Editing a nanobody against a putative pre-16S rRNA nuclease

The starting design was a 120-residue nanobody modelled against a putative pre-16S rRNA nuclease from Bacteroidota. All structures and outcomes here were computed, and none was measured.

Target: MAKVLALDIGGRRTGMAETDPLAMMAFPLKTVDTGSLMAVLEEYVATEGTQTIVIGKPSIATDSTEIIDLWAAKIHKRWPIIEIVFVDEDFTSKEASQMLIMGGMKKSKRKEKGTLDKVAASLILERYLAMH

Starting design: QLQLVETGGGLVKPGGSLRLSCVVSGFPIIIMYVAWVRQAPGKELEWVSDISAFRGITYYADSVKGRFTISTDNAKNTLYLQMSSLKPEDTAVYYCARSLSPRTLNLDYWGQGTQVTVSS

The two are predicted to dock like this:
């Protein structure tokens, strides 16, 4: 079996999360510059044999909706055999922040670039797992 | 830009059939969940059917199950709804839309709709 990969694609940074090999639990993976995303995906997909990529999308069209759709089409063109699934990402950044506060993470650590992005990606992936 | 355009509506007698088409442009239908939804005059929007174009997995509302068939032609980037055994209560404007989750009205893009009228 292959891990399911989730992406929280932003204009500057992309949060990444992955499942265990049995697709039962979601874990934050890392945050990368969106400009490096294709290179990161090339290595990840080749290493993990990825079959499914989950991409978070707002339910209401925003400025970020076009960027997300452009990336989804680009990923599909590169790996036509990989299933791409959109998942509602509404309020995942707020949920990620609240989870870290309740877990006792210091404010300075929560404000580090990329911390919220990869946690939000894991929430997107949890939403996917709950529906599938 | 993602655009969806519905065609194929019209007037049909009870028991008749129609086939609706939805041409998708600007985005590959194969990486979409695509849905048919409808709205009768004065009524709430109703989810009718959707399909995962990638997997070919289909879902139907109880009110249309066994009478309607959803399908895609991924090479033509087109969604279809074959409607059979039509009833007056099927009268509505039918929309195709991109869905963010199956069996819901969580839709981010939809077309301008096509009128279906079932009347003696």
């Amino acid at each position: 079996m292959a891990k399911v990969l989730a992406l929280d694609i932003g204009g500057r940074r992309t949060g990444m999360a992955e499942t265990d090999p049995l697709a039962m639990m979601a874990f934050p993976l890392k945050t990368v510059d969106t400009g490096s995303l294709m290179a990161v995906l090339e290595e990840y997909v080749a290493t993990e044999g990825t079959q499914t990529i989950v991409i978070g999308k707002p339910s209401i069209a925003t400025d970020s909706t076009e960027i997300i759709d452009l990336w989804a089409a680009k990923i599909h063109k590169r790996w036509p055999i990989i299933e791409i699934v959109f998942v509602d990402e509404d309020f995942t950044s707020k949920e990620a922040s609240q989870m870290l506060i309740m877990g006792g993470m210091k404010k300075s650590k929560r404000k580090e670039k990329g911390t919220l992005d990869k946690v939000a990606a894991s929430l997107i992936l949890e939403r996917y797992l709950a529906m599938h | 830009q993602l655009q969806l355009v519905e065609t194929g509506g019209g007037l049909v007698k009870p028991g008749g059939s129609l086939r609706l088409s939805c041409v998708v442009s600007g985005f590959p239908i194969i990486i979409m969940y695509v849905a048919w939804v409808r709205q009768a005059p004065g009524k709430e929007l109703e989810w009718v059917s959707d399909i995962s174009a990638f997997r070919g997995i289909t879902y139907y509302a109880d009110s249309v199950k066994g009478r309607f068939t959803i399908s895609t032609d991924n090479a033509k980037n087109t969604l279809y709804l074959q409607m059979s055994s039509l009833k007056p209560e099927d009268t509505a404007v039918y929309y195709c839309a991109r869905s963010l989750s199956p069996r819901t009205l969580n839709l981010d893009y939809w077309g301008q709709g096509t009128q279906v009228t079932v009347s003696s």

Numbering runs sequentially along each chain, not by an antibody scheme, and all edits are to the binder. In CDR1, F27, P28 and I31 covered target helix residues D69, A72 and H76 and strand residues I84 and F86, while binder Y33 hydrogen-bonded to target H132. In CDR2, F54 lay along target I81 to E83, and binder R55 formed a salt bridge with E83. In CDR3, R98 paired with target D69, L100 rested against target K57 and S59, and N106 hydrogen-bonded to target D88.

Trial 1. I31S, Y33I and R55Y replaced residues touching target A72, H76 and I84, target H132, and target E83, respectively. The binder bearing them was predicted to stick far worse than the starting design, which remained the running best. It could not be placed reliably, perhaps because nonpolar contact, a hydrogen bond and a salt bridge were given up together.

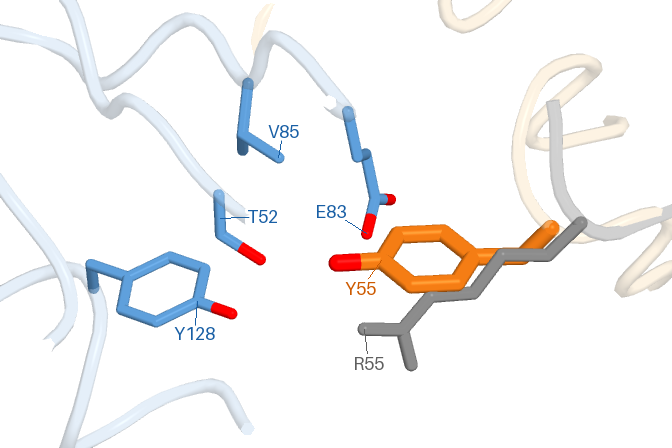
R55Y overlaid on the earlier pose, with the old side chain gray, the new one orange, and target E83, V85 and Y128 blue. Here and below, any dashes link polar atoms that lie close in one sampled model; some don't hold up in repeat predictions, and the text doesn't count them.

Trial 2. F54E changed the ring lying along target I81 to E83, and Y109F one that grazed target T65 and D69. As a result, much predicted affinity was lost, and both edits were dropped. The pose was uncertain; a glutamate beside target E83 would plausibly be repelled.

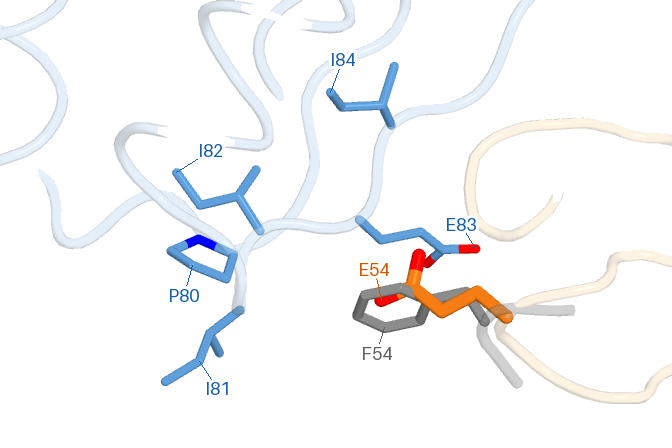
F54E beside target I81, I82 and E83.

Trial 3. L100W, N106D and L107F altered contacts with target K57 and S59, the hydrogen bond to target D88, and a faint touch on S59. Compared with the running best, this binder showed a large loss of predicted affinity and was discarded. No dependable pose emerged. Crowding by the rings, or an aspartate facing target D88, may have contributed.

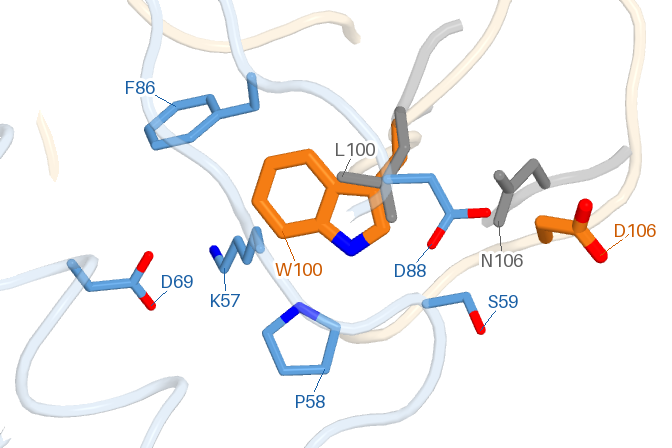
L100W and N106D near target K57, S59 and D88.

Trial 4. I31S changed the contact with target A72, H76 and I84, while L107Q and Y109R changed residues skimming target S59, T65 and D69. In their presence, modelled binding appeared greatly diminished, and none was kept. Placement was unresolved; serine probably could not fill the isoleucine's nonpolar site.

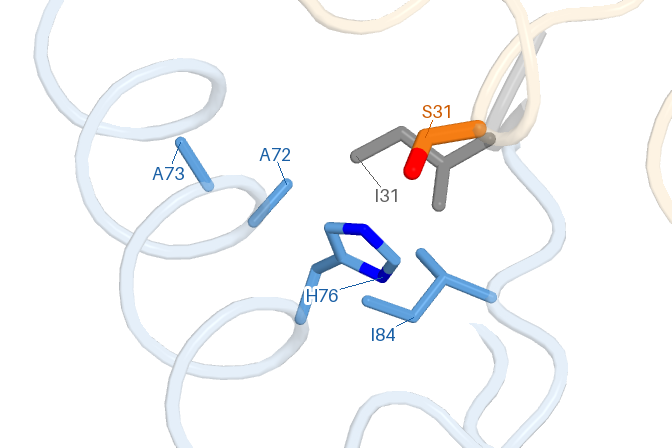
I31S overlaid on the earlier pose, with target A72, H76 and I84.

Trial 5. I30N and D108W changed light contacts with target H76, K57 and S59, and F54T removed the ring from target I81 to E83. Carrying these, the binder was predicted to be far weaker than the running best, which stood. Its position was unclear, though losing the broad phenylalanine surface offered one explanation.

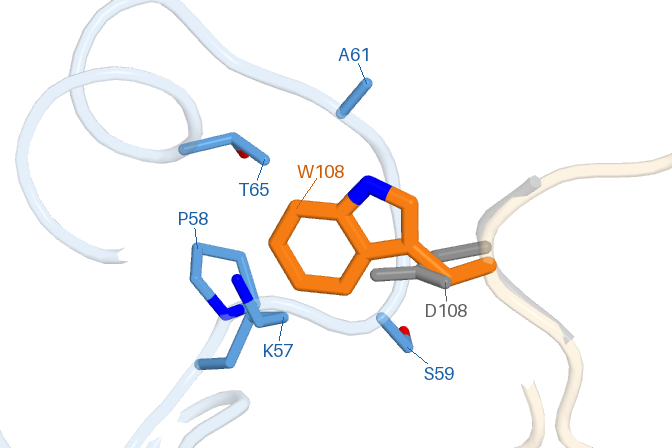
D108W overlaid on the earlier pose, with target K57, S59 and A61.

Trial 6. M32G and P102I replaced residues with no consistent target contact. The binder bearing them was predicted to stick better and became the running best. Binder G32 formed a backbone-to-backbone hydrogen bond with target I84, and binder I102 grazed target M131. Binder I31 and L100 reached target F86, and binder R55 bonded to target Y128, although binder F27 left target D69 and A72. Glycine may have let the backbone approach the target strand, but neither edit was tested alone.

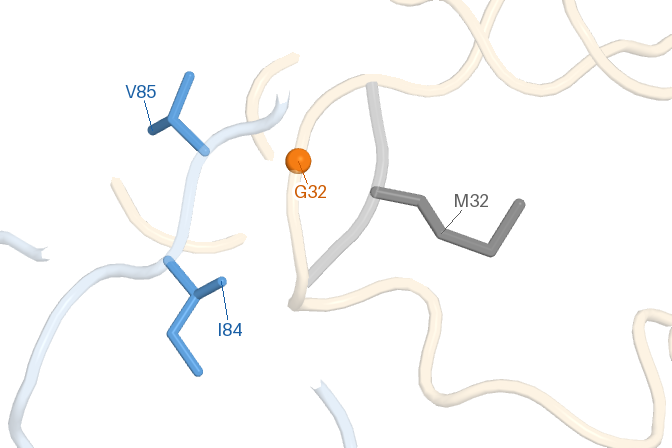
M32G beside target I84 and V85.

Trial 7. R98Y replaced an arginine that bridged to target D69 and touched F86, close to the like-charged target K57; N106I replaced the partner of target D88. Predicted affinity fell steeply as a result, and the edits were dropped. No reliable pose remained, plausibly because both acidic target residues lost their partners.

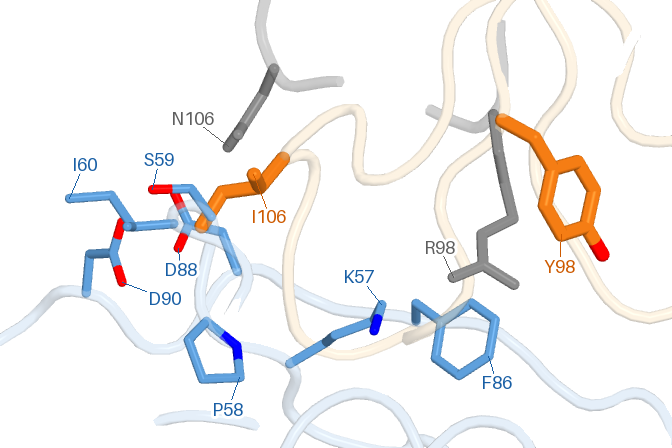
R98Y and N106I overlaid on the earlier pose, with target K57, F86 and D88.

Trial 8. I30Y, F54N and R55N changed a light touch on target H76, the ring along target I81 to E83, and links to target E83 and Y128. Against the running best, this binder showed a large computed loss of affinity and was set aside. Its contacts were unresolved; the asparagines presumably replaced neither the ring's surface nor the arginine's charge.

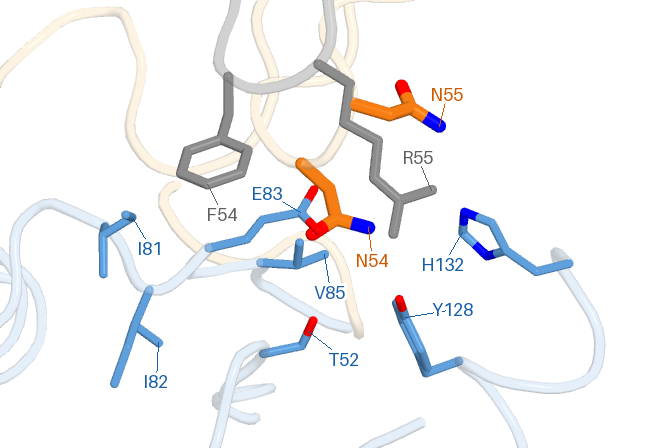
F54N and R55N overlaid on the earlier pose, with target I81, E83 and Y128.

Trial 9. R98N removed the charge paired with target D69, L100M changed the leucine against target K57, S59, F86 and D88, and L107Q altered a marginal S59 contact. With these present, predicted binding appeared much diminished, and the running best stood. The pose was uncertain, with the missing salt bridge a possible cause.

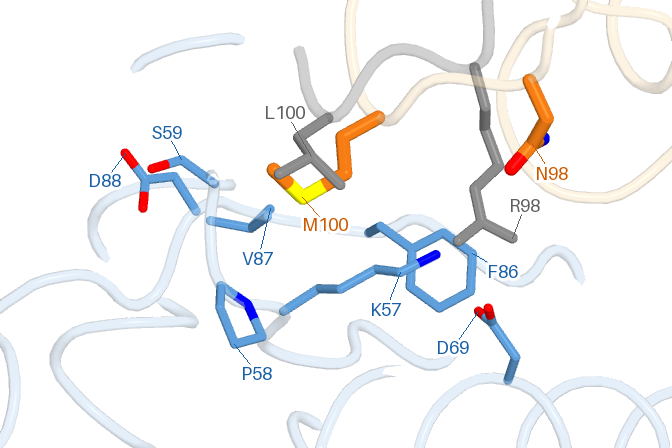
R98N and L100M near target K57, D69 and F86.

Trial 10. G32F changed the glycine bonded to target I84, and L100I the leucine spanning target K57, S59, F86 and D88. Carrying both, the binder was predicted to be weaker and was not kept. Binder F32 touched target D69 and F86 but lacked the backbone bond, and binder I100 retained only target S59. Binder F27, P28 and Y33 also lost contacts, suggesting that CDR1 had been displaced.

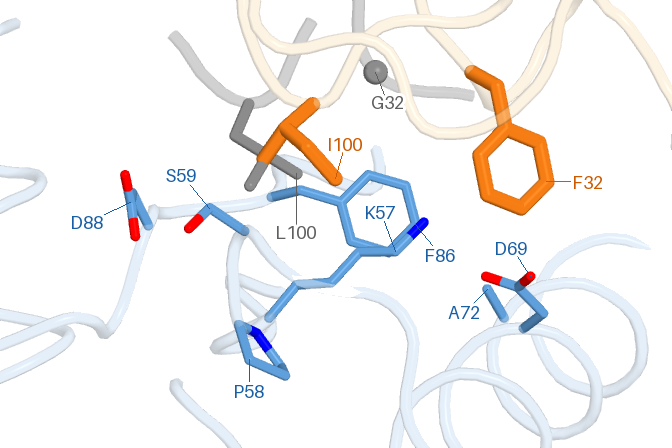
G32F and L100I near target S59, D69 and F86.

Trial 11. G32F, R103G and N106L changed the partner of target I84, a residue without steady contact, and the partner of target D88. The binder bearing them was predicted to stick far worse and was discarded. It had no trustworthy placement; bulk beside the target strand and a lost hydrogen bond to D88 may both have mattered.

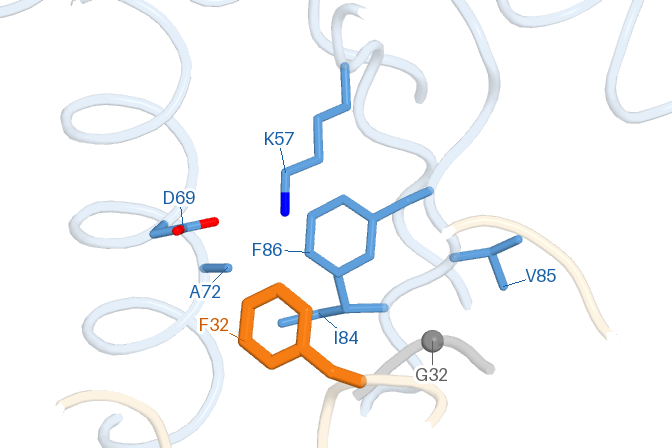
G32F near target D69, I84 and F86.

Trial 12. F27M, P28S and Y33V replaced residues resting on target F86, H76 and V85, respectively. As a result, much computed affinity was lost, and none was retained. The pose was unresolved, possibly because CDR1 lost its aromatic surface.

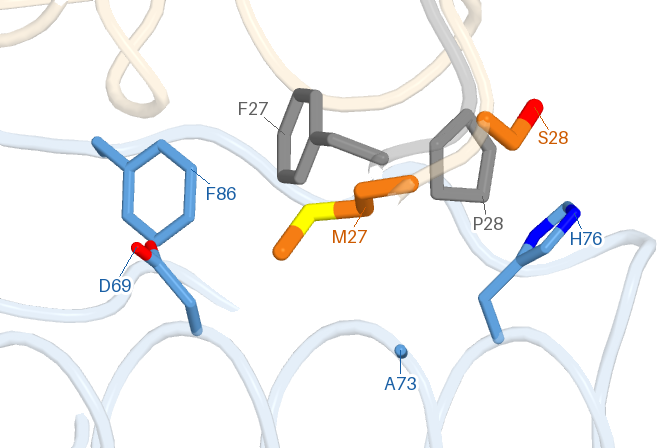
F27M and P28S overlaid on the earlier pose, with target D69, H76 and F86.

Trial 13. F27T and I31V shrank side chains covering target A72, H76, I84 and F86, and F54E replaced the ring by target I81 to E83. Compared with the running best, this binder showed a large drop in predicted affinity and was rejected. Placement was unreliable; reduced nonpolar cover and repulsion from target E83 were plausible causes.

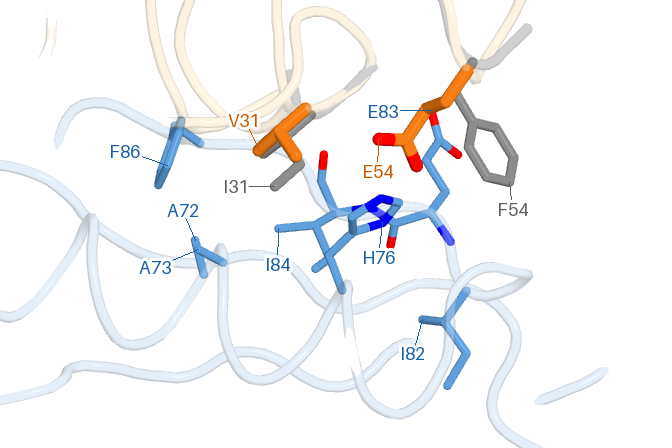
I31V and F54E overlaid on the earlier pose, with target H76, E83 and I84.

Trial 14. P28S and I30S changed residues resting on and grazing target H76, and S101G one that brushed target M131. In their presence, predicted binding appeared enhanced, and all were carried forward. The new residues made only light contacts, but binder L100 gained a backbone-to-backbone hydrogen bond with target D88, and binder Y109 engaged target K57 and D69. Binder F27 lost target F86, and binder R55 lost target Y128. Glycine may have let CDR3 settle against the strand, though its share was not isolated.

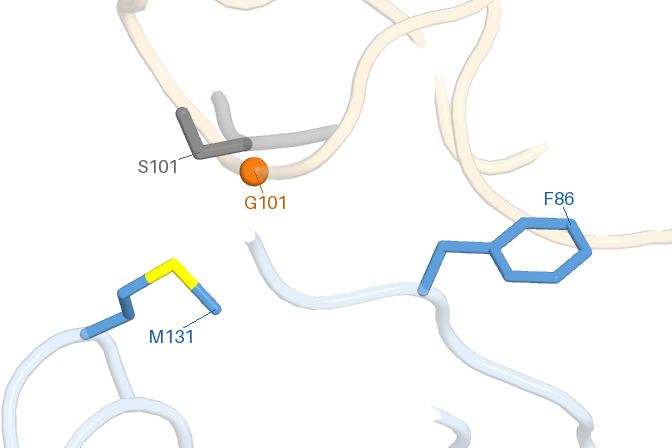
S101G near target F86 and M131.

Trial 15. F54R, L100Y and I102F replaced residues against target I81 to E83, target K57, S59, F86 and D88, and target H132, respectively. Carrying them, the binder was expected to be far weaker than the running best, which stood. No clear pose emerged; larger rings may have crowded CDR3 while CDR2 lost its phenylalanine.

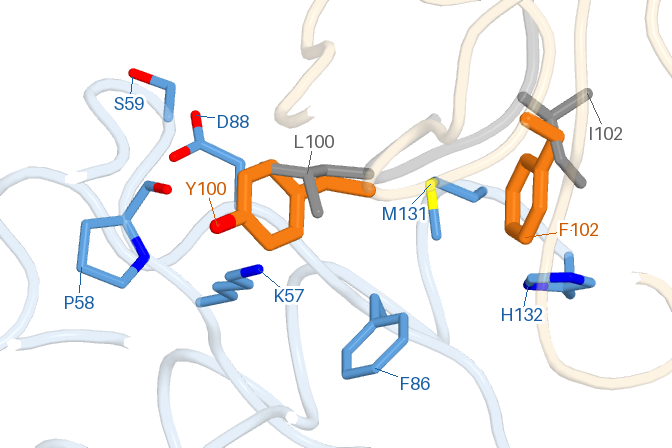
L100Y and I102F overlaid on the earlier pose, with target K57, D88 and H132.

Trial 16. I31V trimmed the residue on target A72, H76, I84 and F86, I102V trimmed the one on target H132, and N106K replaced the partner of target D88. The binder bearing these was predicted to stick better and became the running best. Binder V31 lost only target A72, and binder V102 rested on target M131. Binder K106 lay against target S59 and D88 and formed a salt bridge with target D90. That charge pair may have helped, as may the shifted contact at binder position 102.

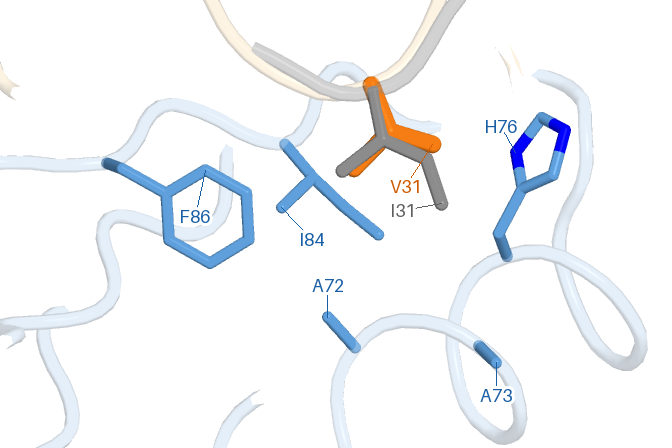
I31V among target A72, H76, I84 and F86.

Trial 17. V31I and K106N reversed two edits, at residues touching target H76, I84 and F86 and target S59, D88 and D90; V34W changed a residue without steady contact. As a result, predicted affinity was gained, and all three were kept. Binder I31 regained target A72, and binder N106 its bond to target D88. Binder F27 returned to target D69 and F86, and binder S52 bonded to target E83, while binder L100 and Y109 lost some contacts. Binder W34 made no steady target contact, so any benefit from it was presumably indirect.

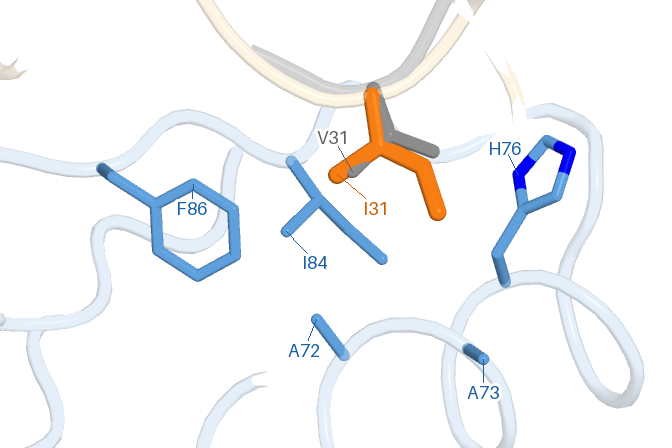
V31I among target A72, H76, I84 and F86.

Trial 18. L100W replaced the leucine against target K57, S59 and D88, and N106K the asparagine bonded to D88. Compared with the running best, this binder showed a large loss of predicted affinity and was dropped. Binder W100 additionally reached target P58 and V87 but lost the backbone bond to D88, which binder K106 now salt-bridged. Binder S52, V102 and D108 lost contacts too. Since N106K had accompanied a gain in trial 16, tryptophan's bulk seemed the likelier cause.

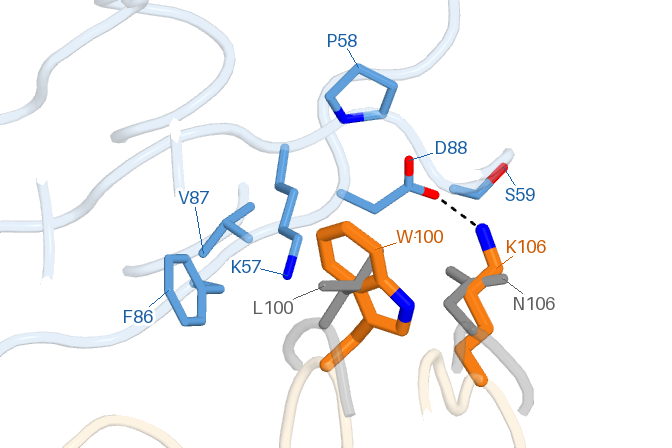
L100W and N106K near target K57, P58, V87 and D88.

The best design came from trial 17 and was predicted to bind far better than the start, with a confidently modelled interface. It carried P28S, I30S, M32G, V34W, S101G and P102V.

Final design: QLQLVETGGGLVKPGGSLRLSCVVSGFSISIGYWAWVRQAPGKELEWVSDISAFRGITYYADSVKGRFTISTDNAKNTLYLQMSSLKPEDTAVYYCARSLGVRTLNLDYWGQGTQVTVSS

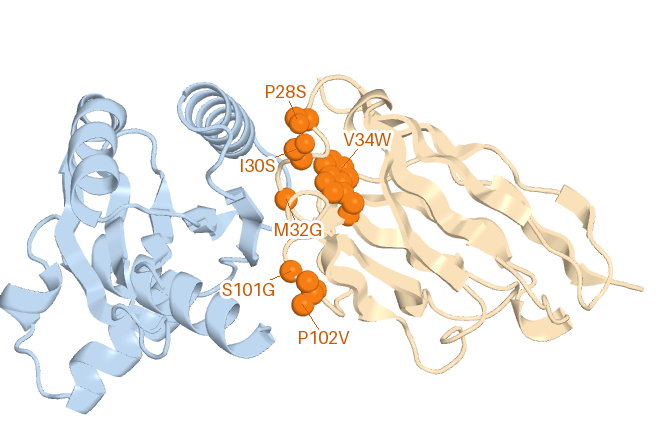
The final complex, with the target pale blue, the binder pale orange, and side chains differing from the start as orange spheres.

The predictions favored a binder lying close along the target strand from E83 to D88, with backbone hydrogen bonds from binder G32 to target I84 and from binder L100 to target D88. Around these they favored isoleucine or valine at binder position 31, leucine at 100, and aromatic rings at 27, 33 and 54. The target's acids were best matched by binder R55 at E83, binder R98 at D69, and asparagine or, in one setting, lysine at binder position 106 near D88. Gains mostly accompanied changes at residues with little direct contact.

The predictions argued against bulk at binder position 32, large rings at 100, polar or charged replacements for F54, and removal of the salt-bridging arginines. Every trial combined edits, so these single-position preferences remain inferences.